Engineer: The target is a flavin reductase-like domain-containing protein from Actinomycetota: MNSQFDSKEFRTVLGHFPTGVVIVSGLDKSGKPQGLTIGSFSSISLDPPLVGFFPGLNSASWPAIAESGAFCVNVLAASQGELCWRFAKESDDRYEGVKWSHSPLKSPMIDGCVAYIDCKVESSSQIGDHLFVVGRVESLQAVAGAGSPMVFSKGAVVTTSPLS

The starting minibinder is: QDFVKELKKVKSSSDLFKLMNKFSAWFYETGDEELAKEKLEELIKIAKKSDEKVAKELKLFLKFVMKNGGSFALQ

The two are predicted to dock like this:
């Protein structure tokens, strides 16, 4: 492989593009809650209603969720920095002290998020060192008065300001 | 960037989040993986002497930084 840039330059340049931050949650085979922090979430289609994200092939959490065939996208509020980092790290006890309830499809809905998008897995395909996971949206909601969404930019969790 | 000084101020999980967020921003700006590893390993050693929970969290953070370059987009 011959490249004009290395992984450091790739991450530096891409870090100029700000992302939202979500926790993708689901139940494993034994019914226990699982989840992982994702910055690669996007809408895909209005009809059919599709969303997607790119978990790494080395994720332990996504394969466990994938077996259930359902997941919830928990759109994080700017105030949820601790939760963001907790679900980005490999940990046995990520849900310790976390308040959550079941979505209509039974995936965890983590308290305090600004929006929830409840999905069935539509497809999953390998793209480089990641999967491209497509979800079919079965229900969704925005939480009135929930505050500002979380943003990830240039290596840090940040918030937004109006332009004027 | 005196992260040892910042670690000594950590009293809560919120304080630890702030330290990790500052470290992540610093790592993004410098891009020096070996230096980041060295600094985190130093913090882990110090934390182990006084707060095993914080040390465990910093070990998990080190794995995240080394695996994904500290980027949720590559999680």
């Amino acid at each position: 492989m011959n490249s004009q840039f290395d992984s450091k330059e790739f991450r530096t340049v891409l870090g100029h593009f700000p992302t939202g931050v979500v926790i993708v949650s689901g139940l494993d085979k034994s019914g226990k809650p699982q989840g992982l922090t994702i910055g690669s979430f996007s809408s895909i289609s209005l009809d059919p209603p599709l969303v997607g994200f790119f978990p790494g092939l080395n994720s332990a959490s996504w394969p466990a969720i994938a077996e259930s065939g359902a997941f919830c996208v928990n759109v994080l509020a700017a105030s949820q920095g601790e939760l963001c980092w907790r679900f980005a790290k490999e940990s046995d006890d990520r849900y310790e002290g976390v308040k959550w309830s079941h979505s209509p499809l039974k995936s965890p809905m983590i308290d305090g998020c600004v929006a929830y998008i409840d999905c069935k897995v539509e497809s999953s395909s390998q793209i480089g060192d990641h999967l491209f996971v497509v979800g079919r949206v079965e229900s969704l909601q925005a939480v009135a008065g929930a505050g500002s969404p979380m943003v990830f930019s240039k290596g840090a969790v940040v918030t937004t300001s109006p332009l004027s | 960037q005196d992260f040892v000084k910042e670690l000594k101020k950590v009293k809560s999980s919120s304080d630890l989040f702030k330290l990790m967020n500052k470290f992540s921003a610093w790592f993004y700006e410098t891009g020096d993986e070996e230096l980041a590893k060295e600094k985190l390993e130093e913090l882990i050693k110090i934390a182990k002497k006084s707060d095993e929970k914080v040390a465990k969290e910093l070990k998990l953070f080190l794995k995240f930084v080394m695996k994904n370059g500290g980027s949720f987009a590559l999680q």

How does it sit?

Analyst: All structures and outcomes here are computed, not measured. Binder helices 2 and 4 surround target Trp85 with Phe17, Met20, Ser24, Phe61 and Phe64, while binder Tyr28 lies against target Thr12, Gly15, Lys154 and Gly155. The binder's terminal loop sets Phe72 in a pocket lined by target Thr37, Cys84, Trp85, Ala88, Phe152 and Val157. Each mutant is compared with the template, the best design so far.

Engineer: What does Glu33→Gln do in helix 3?

Analyst: Its predicted effect is neutral, so the template stays. Removing the charge breaks a salt bridge to target Arg11, which appears dispensable.

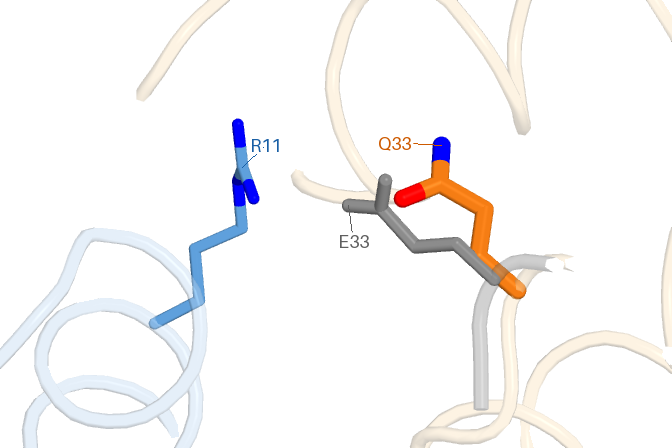
Glu33→Gln beside target Arg11, with the old side chain gray, the new one orange and target residues blue. Here and below, any dashes link polar atoms that lie close in one sampled model; the description keeps to bonds found in a majority of the models.

Engineer: And Ser24→Glu/Gly70→Val, in helix 2 and the terminal loop?

Analyst: This mutant underperforms in silico and is dropped. Binder Ser24 rests on target Trp85 and hydrogen-bonds to the target's Gly155 backbone, whereas glutamate only grazes them. Valine adds little contact, and binder Phe72 loses its backbone bond to target Gly39. Either substitution could be responsible.

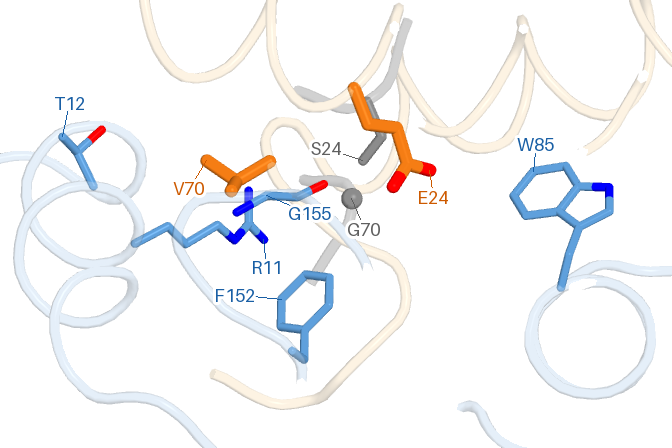
Ser24→Glu/Gly70→Val with target Arg11, Thr12, Trp85, Phe152 and Gly155.

Engineer: What about Ser13→Thr in helix 2?

Analyst: Predicted binding is about the same, and serine stays. Both side chains carry a hydroxyl, and both residues hydrogen-bond to target Glu82.

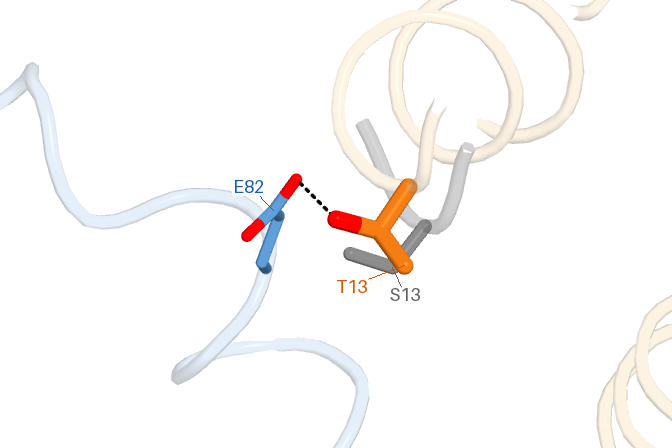
Ser13→Thr beside target Glu82.

Engineer: And Phe17→Trp, a turn further along?

Analyst: It is predicted to bind more tightly and becomes the template. Tryptophan covers the same target residues, Gly81, Glu82 and Trp85, perhaps more fully with its larger ring. Among other shifts, binder Lys56 gains a salt bridge to target Asp93.

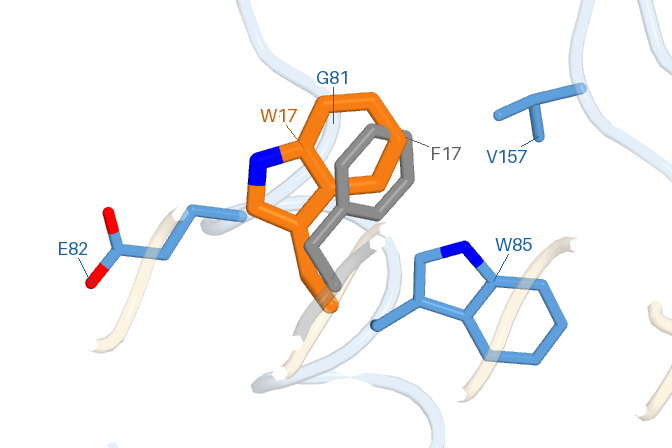
Phe17→Trp with target Gly81, Glu82, Trp85 and Val157.

Engineer: How does Lys63→Met/Phe72→Ser fare?

Analyst: It comes out level in silico and is not kept. Binder position 63, in helix 4, makes no lasting contact either way. Serine gives up the ring's pocket packing, while binder Leu74 gains contact with target Phe152 and binder Gln75 a backbone bond to target Ser40. That rearrangement may compensate.

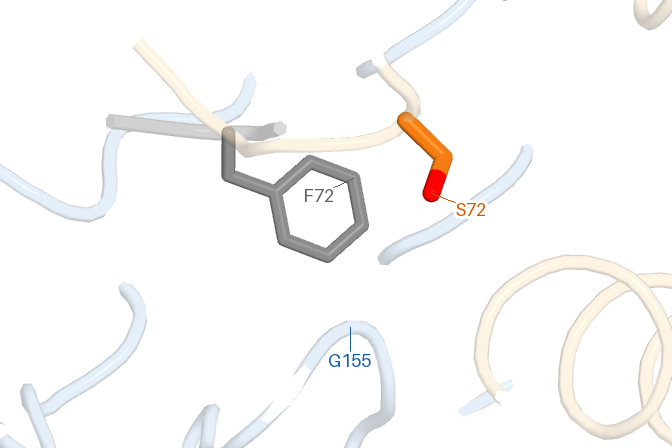
Phe72→Ser near target Gly155, with the old binder overlaid on the new pose.

Engineer: And Ser14→Glu/Leu74→Tyr, in helix 2 and the terminal loop?

Analyst: The pair is computed to be favorable, and both carry forward. Tyrosine keeps leucine's contact with target Arg11 and its backbone bond to target His130, and adds packing against target Phe10 and His130. Glutamate makes no stable contact, so tyrosine seems the likelier contributor, though the pair cannot establish that.

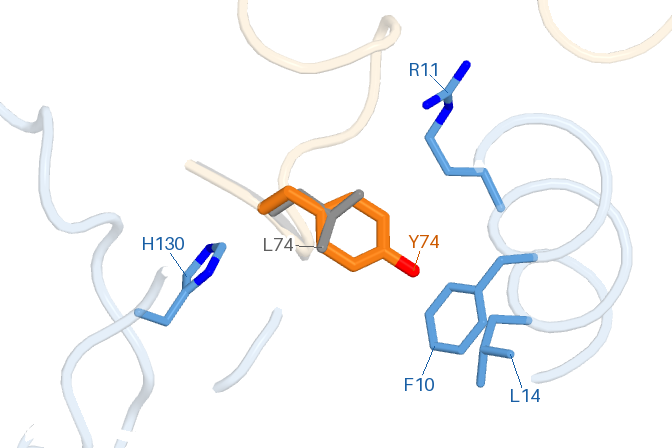
Leu74→Tyr with target Phe10, Arg11, Leu14 and His130.

Engineer: What about Asn21→Ile/Phe72→Thr?

Analyst: The predicted effect is strongly negative, so neither stays. In helix 2, isoleucine cannot reproduce asparagine's hydrogen bond to the target's Val157 backbone. Threonine largely vacates the pocket, and binder Trp17 and Ser24 both come off target Trp85. The damage cannot be assigned to one substitution.

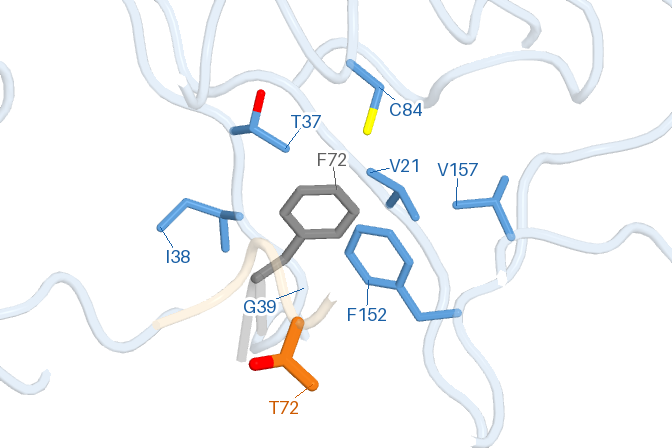
Phe72→Thr with target Thr37, Gly39, Cys84, Phe152 and Val157.

Engineer: And Tyr28→Leu/Gly31→Trp, in helix 2 and the following loop?

Analyst: This mutant is predicted to bind far more weakly and is discarded. Leucine loses tyrosine's hydrogen bond to the target's Thr12 backbone and its packing against target Thr12 and Gly15. Tryptophan adds contact with target Lys8 and Arg11, but replacing a flexible glycine may also strain the loop.

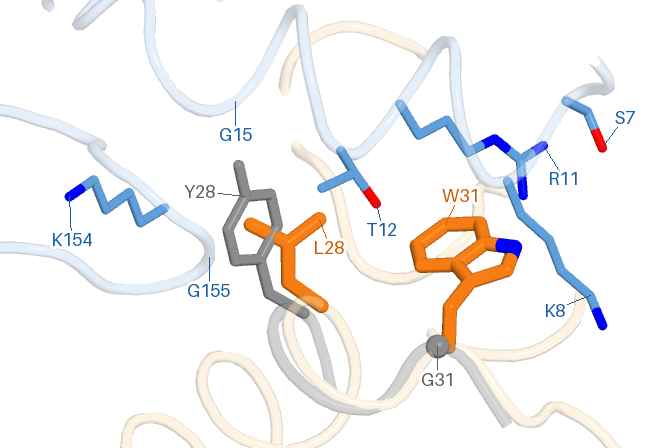
Tyr28→Leu/Gly31→Trp with target Lys8, Arg11, Thr12, Gly15, Lys154 and Gly155.

Engineer: What does Glu33→Asn/Phe64→Met do?

Analyst: It makes little computed difference, and the template stands. The salt bridge to target Arg11 again seems expendable, while methionine takes over the ring's hydrophobic contacts with target Trp85 and Ala88.

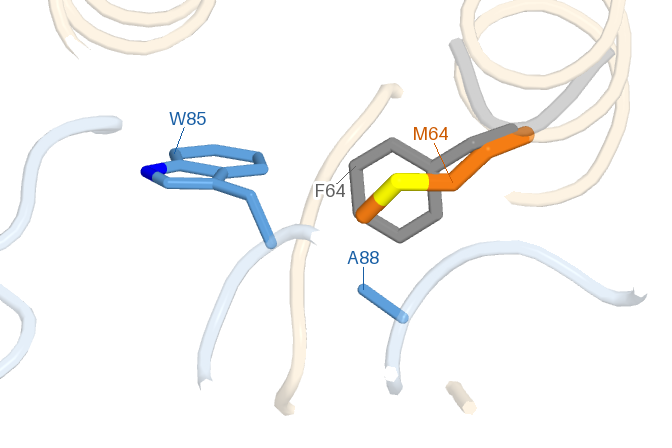
Phe64→Met with target Trp85 and Ala88.

Engineer: And Ser13→Lys/Phe72→Trp?

Analyst: That pair is computed to be unfavorable and is set aside. Lysine reaches target Glu82 but nears the like charge of target Arg86. Tryptophan occupies the pocket without the backbone bond to target Gly39, and binder Lys67 loses its hold on target Asn58.

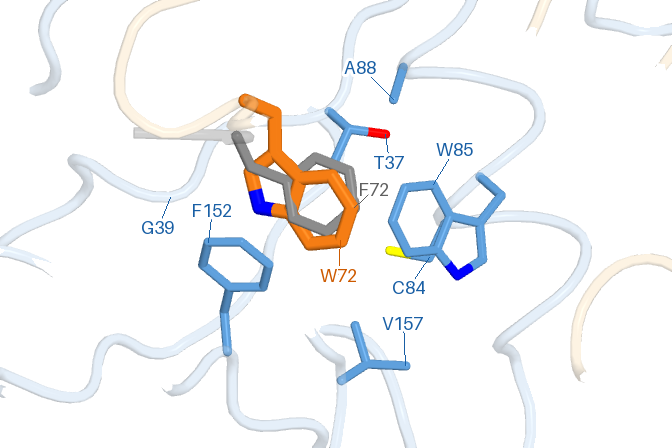
Phe72→Trp with target Thr37, Gly39, Trp85 and Phe152.

Engineer: How about Tyr74→Val?

Analyst: It underperforms in silico, so tyrosine stays. Valine retains the backbone bond to target His130 but loses the packing against target Phe10, Arg11 and His130. This single substitution suggests that the large side chain itself matters.

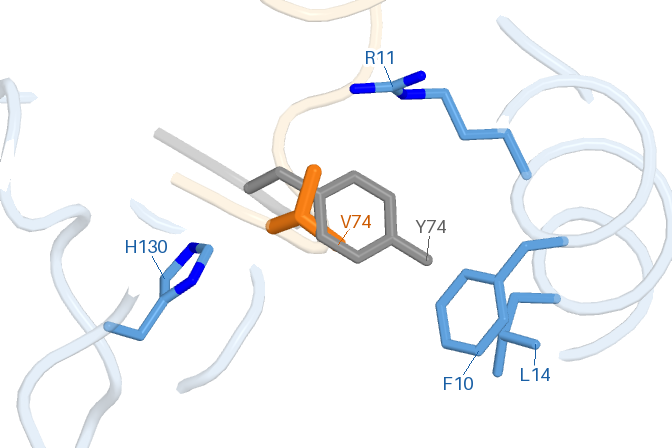
Tyr74→Val with target Phe10, Arg11, Leu14 and His130.

Engineer: And Ser13→Lys alone?

Analyst: The predicted effect is negligible, and it is not adopted. Lysine again lies against target Glu82, which serine only brushes in this template, and near target Arg86. That points to Phe72→Trp as the liability in the earlier pair, perhaps because its bulk displaces the loop.

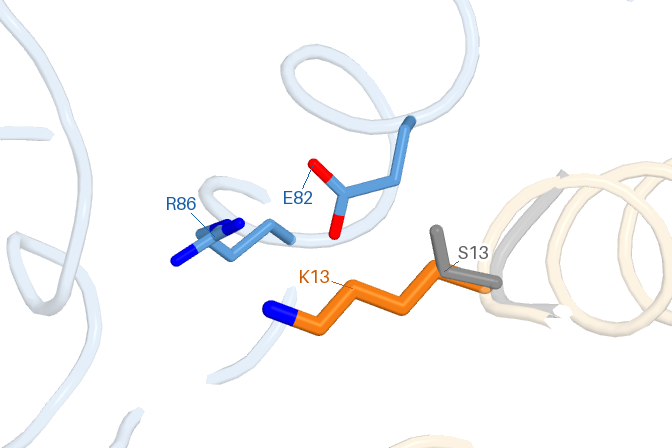
Ser13→Lys with target Glu82 and Arg86.

Engineer: What about Ser24→Asn/Ser71→Asp?

Analyst: It roughly matches the template in silico and does not replace it. Unlike the earlier glutamate, asparagine preserves both the packing against target Trp85 and the bond to target Gly155. In the loop, aspartate loosens serine's contact with target Phe152.

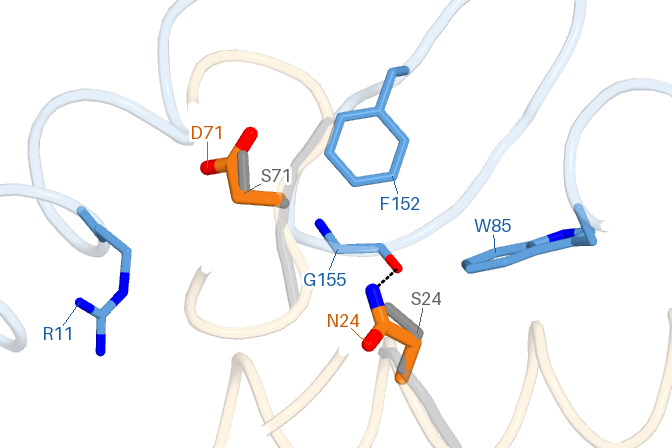
Ser24→Asn/Ser71→Asp with target Arg11, Trp85, Phe152 and Gly155.

Engineer: And Met20→Leu/Phe64→Met, in helices 2 and 4?

Analyst: Predicted binding hardly moves, so the template holds. Leucine only skims target Trp85 and Lys89, where binder Met20 packs. Methionine at binder position 64 again covers target Trp85 and Ala88, suggesting that a ring is optional there.

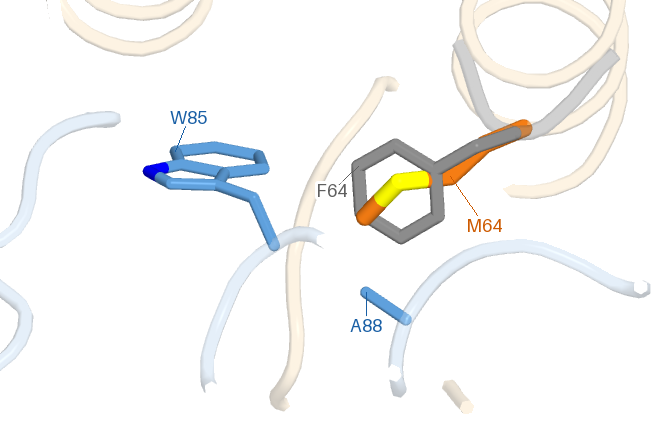
Phe64→Met beside target Trp85 and Ala88.

Engineer: How does Tyr28→Trp/Phe72→Leu fare?

Analyst: It outperforms the template in silico and takes its place. Tryptophan keeps tyrosine's contacts, adding a hydrogen bond to the target's Arg11 backbone and packing against target His16. Leucine touches less of the pocket than phenylalanine but retains target Thr37, Trp85 and Phe152, plus the backbone bond to target Gly39. Neither substitution can be credited alone.

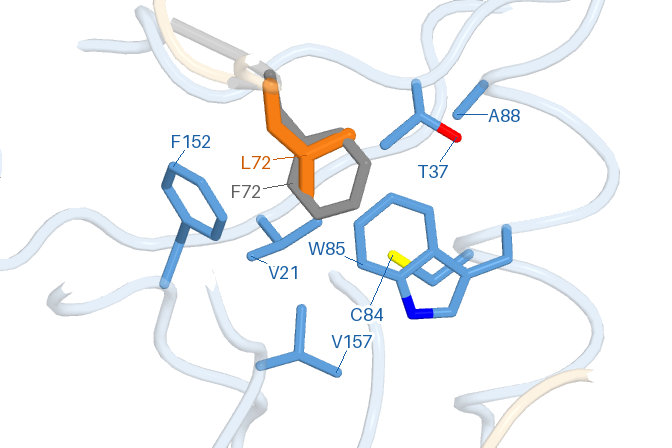
Phe72→Leu with target Thr37, Cys84, Trp85, Ala88 and Phe152.

Engineer: And Asn21→Trp/Lys67→Gln?

Analyst: The predicted effect is negative, and neither is kept. Tryptophan forfeits asparagine's hydrogen bonds to target Trp85 and Val157. In the loop, glutamine loses lysine's salt bridge to target Glu90 and its bond to target Asn58. Either set of polar contacts could matter.

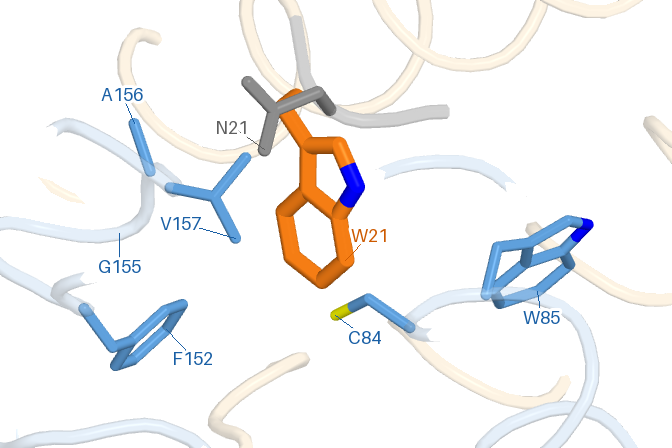
Asn21→Trp with target Trp85, Phe152, Ala156 and Val157.

Engineer: What does Leu72→Ala do?

Analyst: The mutant is predicted to bind more weakly, so leucine stays. The backbone bond to target Gly39 survives, but a methyl group cannot reach target Thr37, Trp85 and Phe152. Lost packing probably explains this, without the particular loop contacts that may have offset serine earlier.

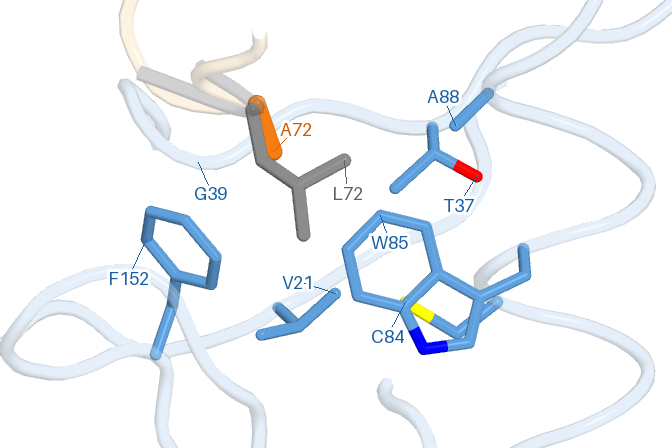
Leu72→Ala with target Thr37, Gly39, Trp85 and Phe152.

Engineer: And Phe61→Arg/Leu72→Glu?

Analyst: This pair is computed to be unfavorable and is dropped. In helix 4, arginine still lies against target Trp85. Glutamate shifts to target Cys84 and Ala88 and loses the bond to target Gly39. Both put charge in hydrophobic surroundings, which may be costly.

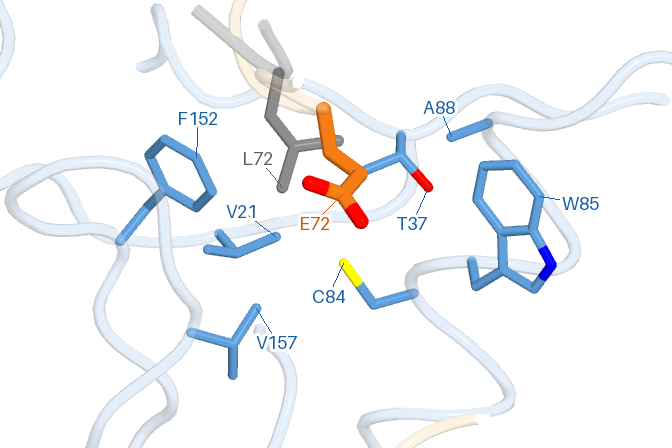
Leu72→Glu with target Thr37, Cys84, Trp85, Ala88 and Phe152.

Engineer: Which design is best overall?

Analyst: The one carrying Ser14→Glu/Phe17→Trp/Tyr28→Trp/Phe72→Leu/Leu74→Tyr. It far outperforms the start in silico, with a confidently predicted interface. Its sequence is: QDFVKELKKVKSSEDLWKLMNKFSAWFWETGDEELAKEKLEELIKIAKKSDEKVAKELKLFLKFVMKNGGSLAYQ

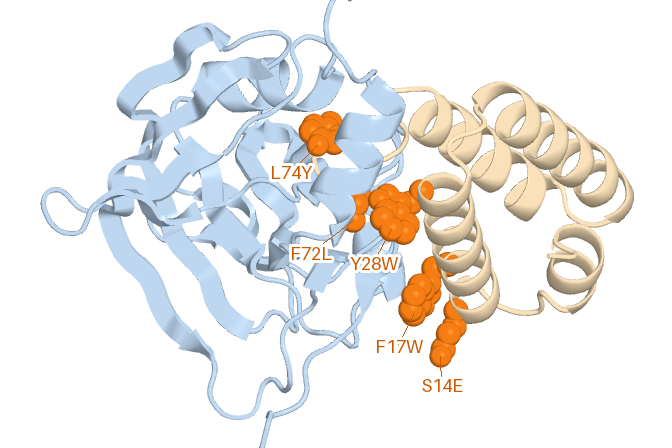
The final complex, with the target pale blue, the binder pale orange and side chains that differ from the start as orange spheres.

Engineer: What does this target want from a binder?

Analyst: The predictions favor large aromatics at three binder positions: tryptophan at 17 against target Trp85, tyrosine at 74 against target Phe10, Arg11 and His130, and a hydrogen-bonding ring at 28 beside target Thr12. At binder position 72 they favor leucine or phenylalanine, combining pocket packing with a backbone bond to target Gly39. Alanine and apparently tryptophan do worse there, although one serine mutant is tolerated.

Paired substitutions suggest keeping small hydrogen-bonding residues at binder positions 21 and 24, and being wary of replacing the binder's loop glycines or Lys67, or adding charge at 24, 61 or 72. Binder positions 13 and 33 look permissive, and 64 accepts methionine as well as phenylalanine.